The starting design is a 94-residue minibinder that lays its second and third helices against a mostly helical surface of an HTH arsR-type domain-containing protein from Actinomycetota.

Target sequence: MVHHQFAALGDPTRLAFVERLARGPTSVGELAAPTALSLPAVLKHVRVLEDAGLVTTVKRGRIRECRLRDDALVAVAAWTAHQQALWSARLDALGTLLEET

Starting binder: SDEAIQKAVEELKERLPGLSREQRIRTRRVLRKFERFRERVRKARESGDLSEEEEKEIEEAEEGVLRFQNEVIEYMDKIIDANVVEEKLKELNQ

The predicted pose of the binder on its target:
């Protein structure tokens, strides 16, 4: 489960969708509007987020509404901590290299 | 080259505002190490006594530093973007 959430957040498009949904629910069409992606491609990204448990969708007539789940903050915090660990390891390696040479 | 190293230093400095306080402290520590590294290289080259092998070693060190710094920048940009998202989510949960 954690691996699916990290994979879902590790894509720039999906991270941007999460940022947009943080402002409030919106339709898949509205998520797609500022992108160069086709609507099917956006739906695929939304499905990845939904399967990871980060968003929910509700069909309201012909419109599919997307919203963040209430616990998405925990997932983003875990992702951020993971990126910080990777960054710290690289920063430490750089610091060591700068001192040894 | 020294120009490439100076650009690397500026790239780290440009990203400081988007980092947390703790992240900025750690990054500034590395910036001080960059300045010491640059000074050591400058002094070695000013001596005029470098063998061909020694010059090659310096160039390899500079290349390695730039490679690791590029990776550091990539992760810094991800962290900065994630900080914005996390802050927005905290506002919603207040």

Binder helix 2 follows the target's C-terminal stretch from Trp87 to Thr101. Helix 3 runs back along that stretch and continues to a patch around target Leu15, Glu19 and Val76. All structures and effects described here are predictions from a model, with no experimental test behind them.

## Mutant 1: F68V

Binder Phe68 rests on target Ala93, Leu94 and Leu97. The substitution under test is F68V, and the result is a tighter predicted binder than the start, making it the running best. Valine keeps Ala93 and Leu94, while binder Gln23 gains a hydrogen bond to target Gln84. The ring seems dispensable here, though the local contacts don't explain the gain.

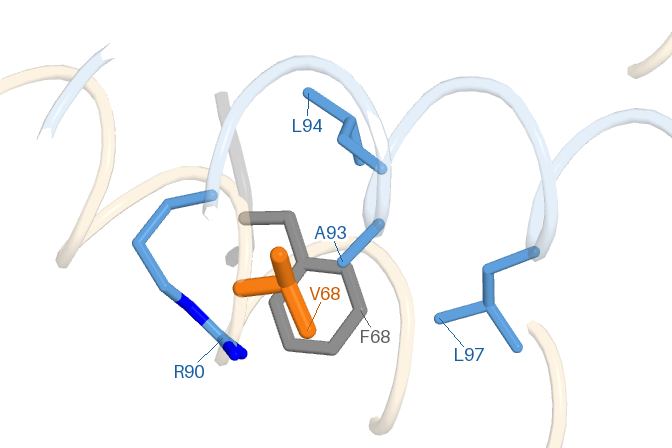
F68V beside target Arg90, Ala93, Leu94 and Leu97, with the old side chain gray, the new one orange and target residues blue. Each close-up shows one of several predicted models, with close polar atoms joined by dashes; the description keeps to bonds found in a majority of the models.

## Mutant 2: V72W

Binder Val72 sits against target Arg90, Leu91 and Leu94. The predicted consequence of V72W for complex formation is a large loss. Tryptophan contacts Trp87 and Leu91 instead, and binder Lys33 loses its packing against target Gly95 and Glu99. The indole is probably too bulky and disturbs the neighboring helix.

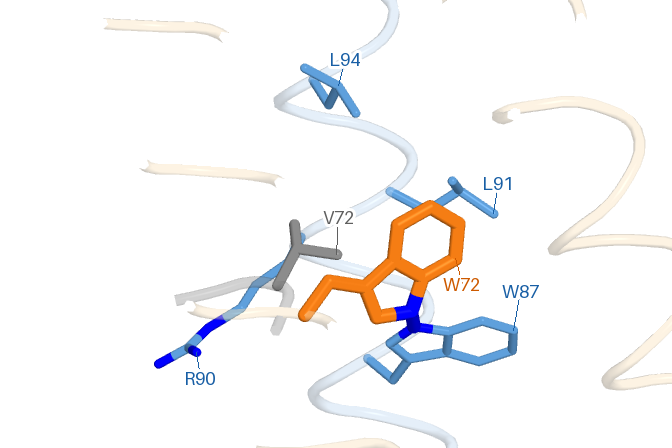
V72W with target Trp87, Arg90, Leu91 and Leu94.

## Mutant 3: K88A

Binder Lys88 forms a salt bridge with target Glu19. Swap in K88A and the binder is predicted to bind much like the running best, so the substitution is not kept. Alanine only grazes Glu19 and Ala22, which suggests that this salt bridge contributes little overall.

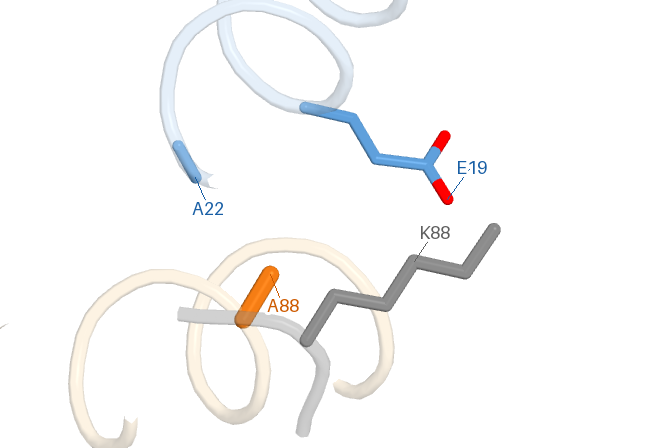
K88A with target Glu19 and Ala22.

## Mutant 4: F34G

Binder Phe34 lies on target Leu94 and Leu98. Evaluated in the model, F34G binds about as strongly as the running best, which stays unchanged. Glycine hardly reaches Leu98, but binder Val30 and Gln69 pick up target Gly95 and Leu94, respectively, perhaps compensating for the missing ring.

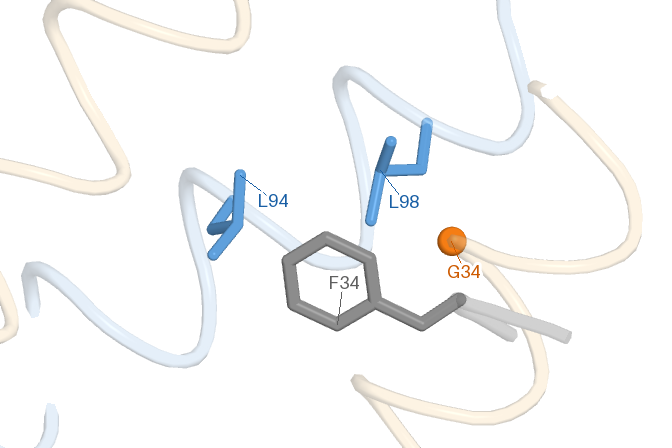
F34G with target Leu94 and Leu98.

## Mutant 5: Q23W+A61H+E86S

Binder Gln23 hydrogen-bonds to target Gln84 and touches Trp87, while binder Ala61 and Glu86 meet target Thr101 and Thr80, respectively. With Q23W+A61H+E86S, predicted binding comes out weaker than for the running best. Trp23 spreads over target Gln84, Trp87 and Ser88, and His61 bonds to the target's Leu97 backbone. However, Ser86 makes little contact, and binder Arg40 loses its bond to Thr101. Those losses may outweigh the gains, but no single substitution can be blamed.

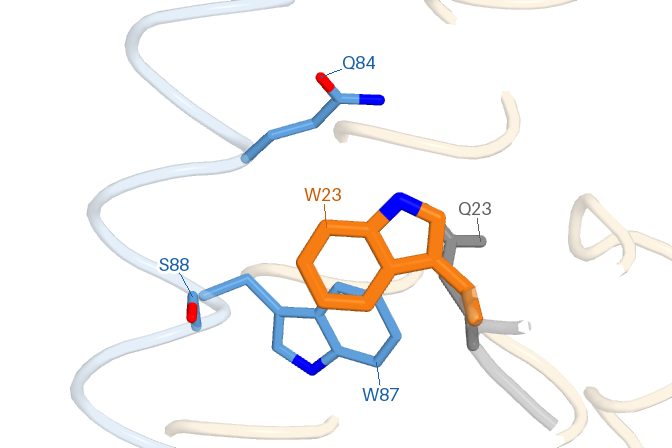
Q23W with target Gln84, Trp87 and Ser88.

## Mutant 6: I79L

Binder Ile79 contacts target Gln83 and Trp87. Here it is I79L being evaluated, and the result is a tighter predicted binder, which becomes the running best. Leucine retains those partners and adds Gln84. Farther along, binder Val85, Glu86 and Lys90 gain target Val76, Ala77 and Leu73, respectively, although the Lys88 salt bridge goes. Moving the side chain's branch outward may let the helix settle more closely.

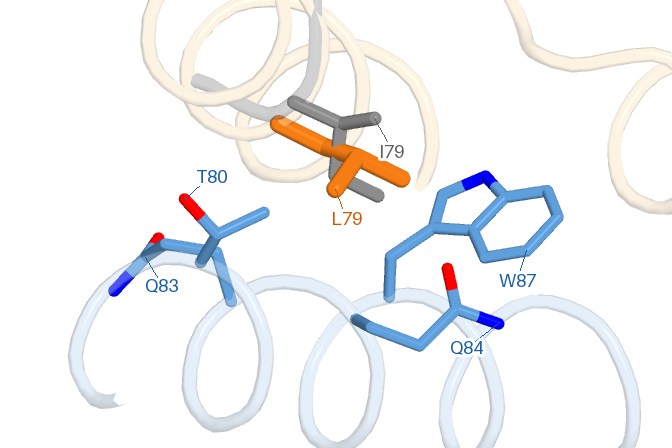
I79L with target Thr80, Gln83, Gln84 and Trp87.

## Mutant 7: G64A+V68F+K88A

In the running best, binder Gly64 skims target Leu97, Val68 touches target Ala93, Leu94 and Leu97, and Lys88 only brushes target Glu19 and Ala22. For G64A+V68F+K88A, the computed effect on complex formation is a gain, and all three are carried forward.

Local contacts change little, though binder Tyr75 gains a hydrogen bond to target Arg90. Replacing glycine with alanine could steady the helix, but that substitution is not tested alone. Since phenylalanine returns in an improved design, position 68 appears to accept either side chain.

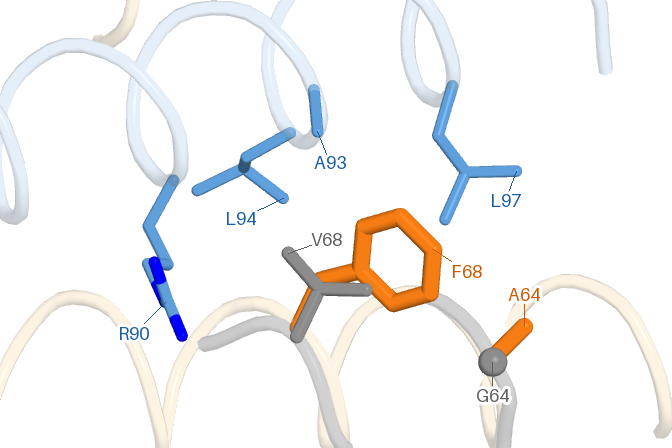
V68F and G64A with target Arg90, Ala93, Leu94 and Leu97.

## Mutant 8: D81A

Binder Asp81 makes only glancing contact with target Leu15. Swap in D81A and the design ends up a weaker binder in the model. Alanine is similarly peripheral, and binder Glu86 loses touch with target Val76. The contacts at position 81 don't explain the drop.

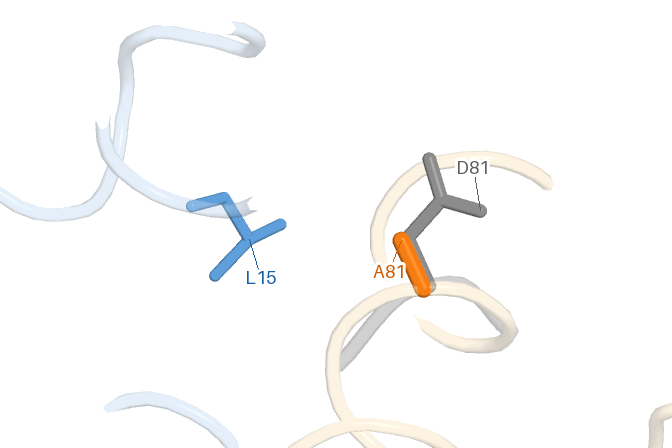
D81A with target Leu15.

## Mutant 9: V30Y

Binder Val30 nestles against target Leu91 and Leu94. On evaluation, V30Y is predicted to bind far more weakly than the running best. Tyrosine reaches the same leucines, but binder Lys33 no longer packs against target Gly95, Leu98 and Glu99. The larger ring probably props helix 2 away from the target.

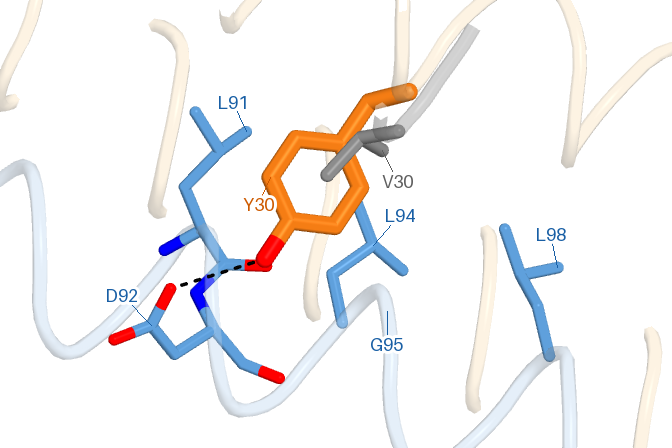
V30Y with target Leu91, Asp92, Leu94, Gly95 and Leu98.

## Mutant 10: Q23N+R26S+M76W

Binder Gln23 and Arg26 hydrogen-bond to target Gln84 and Ser88, respectively. Arg26 also pairs with target Asp92, while Gln23 and binder Met76 lean on target Trp87. With Q23N+R26S+M76W, predicted binding comes out far weaker than for the running best. The model cannot place this binder reliably, so its contacts are unknown. Shortened polar side chains and crowding at Trp87 are both plausible causes that this mutant cannot separate.

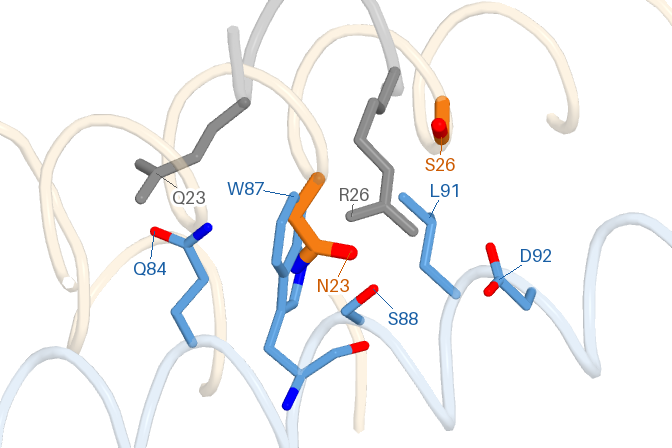
Q23N and R26S, overlaid on the earlier design's pose, with target Gln84, Trp87, Ser88, Leu91 and Asp92.

## Mutant 11: A82M

Binder Ala82 sits against target Trp79 and Thr80. The substitution this time is A82M, and it gives a far looser predicted binder than the running best. Methionine additionally reaches target Leu15, but binder Glu86 loses target Val76 and Ala77, and binder Tyr75 loses its hydrogen bond. The helices likely approach too closely here for a long side chain.

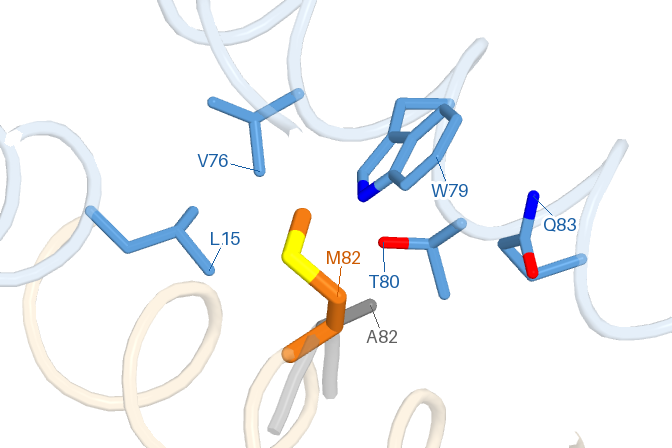
A82M with target Leu15, Val76, Trp79, Thr80 and Gln83.

## Mutant 12: V84K

Binder Val84 scarcely reaches target Glu19. The modelled consequence of V84K for complex formation is a gain, and this becomes the running best. Lysine lies against Glu19, with other contacts unchanged. A long, positive side chain plausibly suits this acidic neighbor, although no salt bridge appears in this structure.

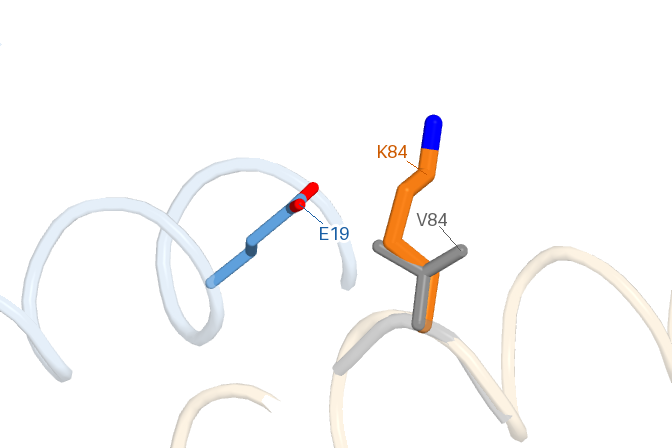
V84K with target Glu19.

## Mutant 13: E86D

Binder Glu86 now touches target Val76, Ala77 and Thr80, and hydrogen-bonds to that threonine. Swap in E86D and the expected result is a much weaker binder. Aspartate holds no stable contact, and binder Lys90 loses target Leu73. The charge is unchanged, so the reach of glutamate's extra methylene seems to be what matters.

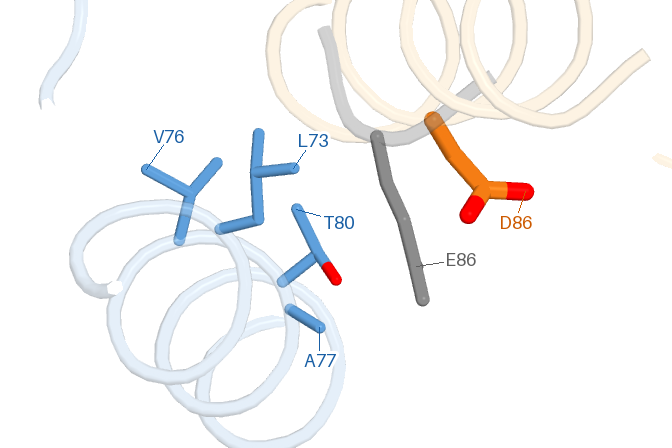
E86D with target Leu73, Val76, Ala77 and Thr80.

## Mutant 14: V85N

Binder Val85 fits among target Leu15, Val18, Glu19 and Val76. When V85N is evaluated, it is predicted to bind far more weakly than the running best. Asparagine hydrogen-bonds to the backbone of Leu15 and Glu19, and binder Lys84 gains a salt bridge to Glu19, but position 85 loses Val18 and Val76. The polar gains probably cannot repay the lost hydrophobic packing and the cost of stripping water from an amide.

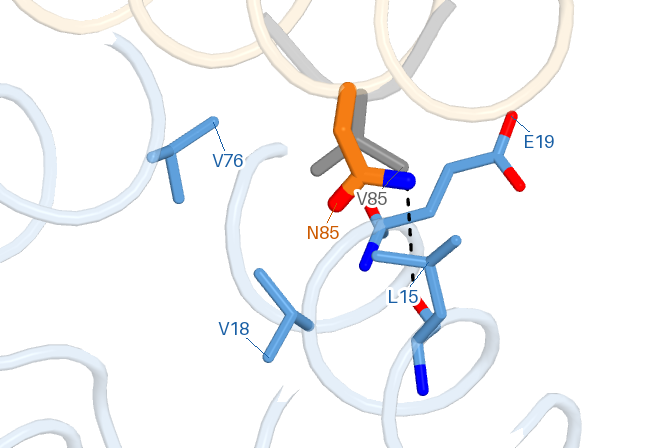
V85N with target Leu15, Val18, Glu19 and Val76.

## Mutant 15: K33N+A64V+E86W

Binder Lys33 lies along target Gly95 and Leu98 and forms a salt bridge with Glu99. Binder Ala64 grazes target Leu97, and Glu86 holds target Val76, Ala77 and Thr80. With K33N+A64V+E86W, computed binding comes out far weaker than for the running best.

Asn33 trades the salt bridge for hydrogen bonds to Glu99 and the Gly95 backbone, Val64 meets Leu97, and Trp86 covers target Leu73, Val76 and Ala77. Binder Ala82 also loses its backbone bond to Thr80. Losing the salt bridge or the hold on Thr80 could be responsible, but the effects cannot be separated.

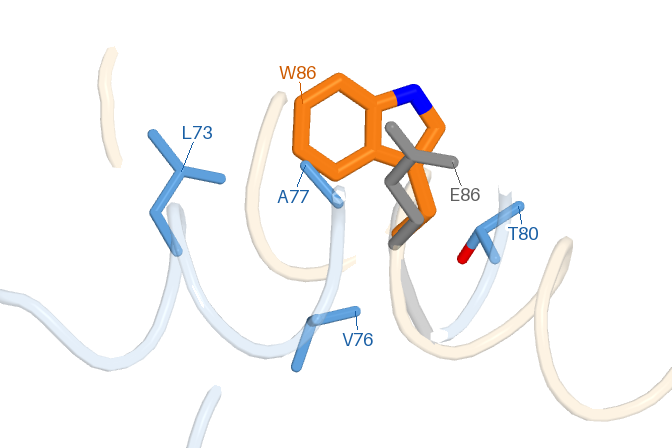
E86W with target Leu73, Val76, Ala77 and Thr80.

## Mutant 16: V85R

Binder Val85 still occupies the patch formed by target Leu15, Val18, Glu19 and Val76. Now it is V85R under evaluation, and the predicted result is a far looser binder than the running best. No trustworthy bound arrangement emerges. As with asparagine, a polar group probably suits this largely hydrophobic site poorly, and arginine adds bulk as well.

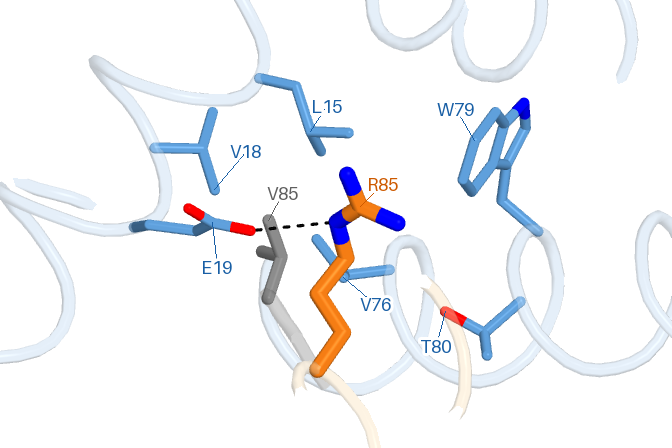
V85R with target Leu15, Val18, Glu19, Val76, Trp79 and Thr80.

## The overall best and what the target favors

The best design is mutant 12, which is predicted to bind far better than the start. It carries G64A+I79L+V84K+K88A, with position 68 back at phenylalanine.

Final binder: SDEAIQKAVEELKERLPGLSREQRIRTRRVLRKFERFRERVRKARESGDLSEEEEKEIEEAEEAVLRFQNEVIEYMDKLIDANKVEEALKELNQ

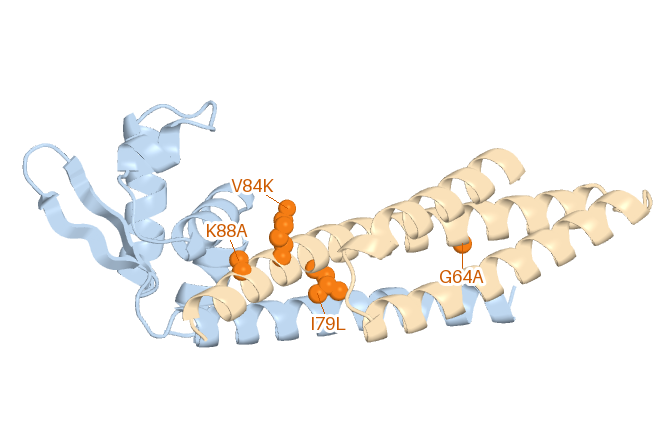
The whole final complex, with the target pale blue, the binder pale orange and side chains that differ from the start as orange spheres.

The predictions favor a closely fitted hydrophobic face along the target's C-terminal helix. Compact Val30 and Val72 cover target Leu91 and Leu94, while binder Tyr75, Met76 and Leu79 gather around target Trp87, with leucine preferred over isoleucine at 79. Binder positions 34, 68 and 88 look more forgiving. At the other end, the model favors a small alanine at 82, a nonpolar valine at 85, lysine at 84 beside target Glu19, and aspartate over alanine at 81.

Among polar contacts, the predictions favor reach. Binder Glu86 extends to target Thr80 where aspartate cannot. Binder Arg26 and Lys33 pair with target Asp92 and Glu99, though they are changed only alongside other substitutions. The things to avoid are bulk at 30, 72 and 82, polar or charged residues at 85, and shortening at 86. In these models, an added contact often fails to help when it costs the packing around it.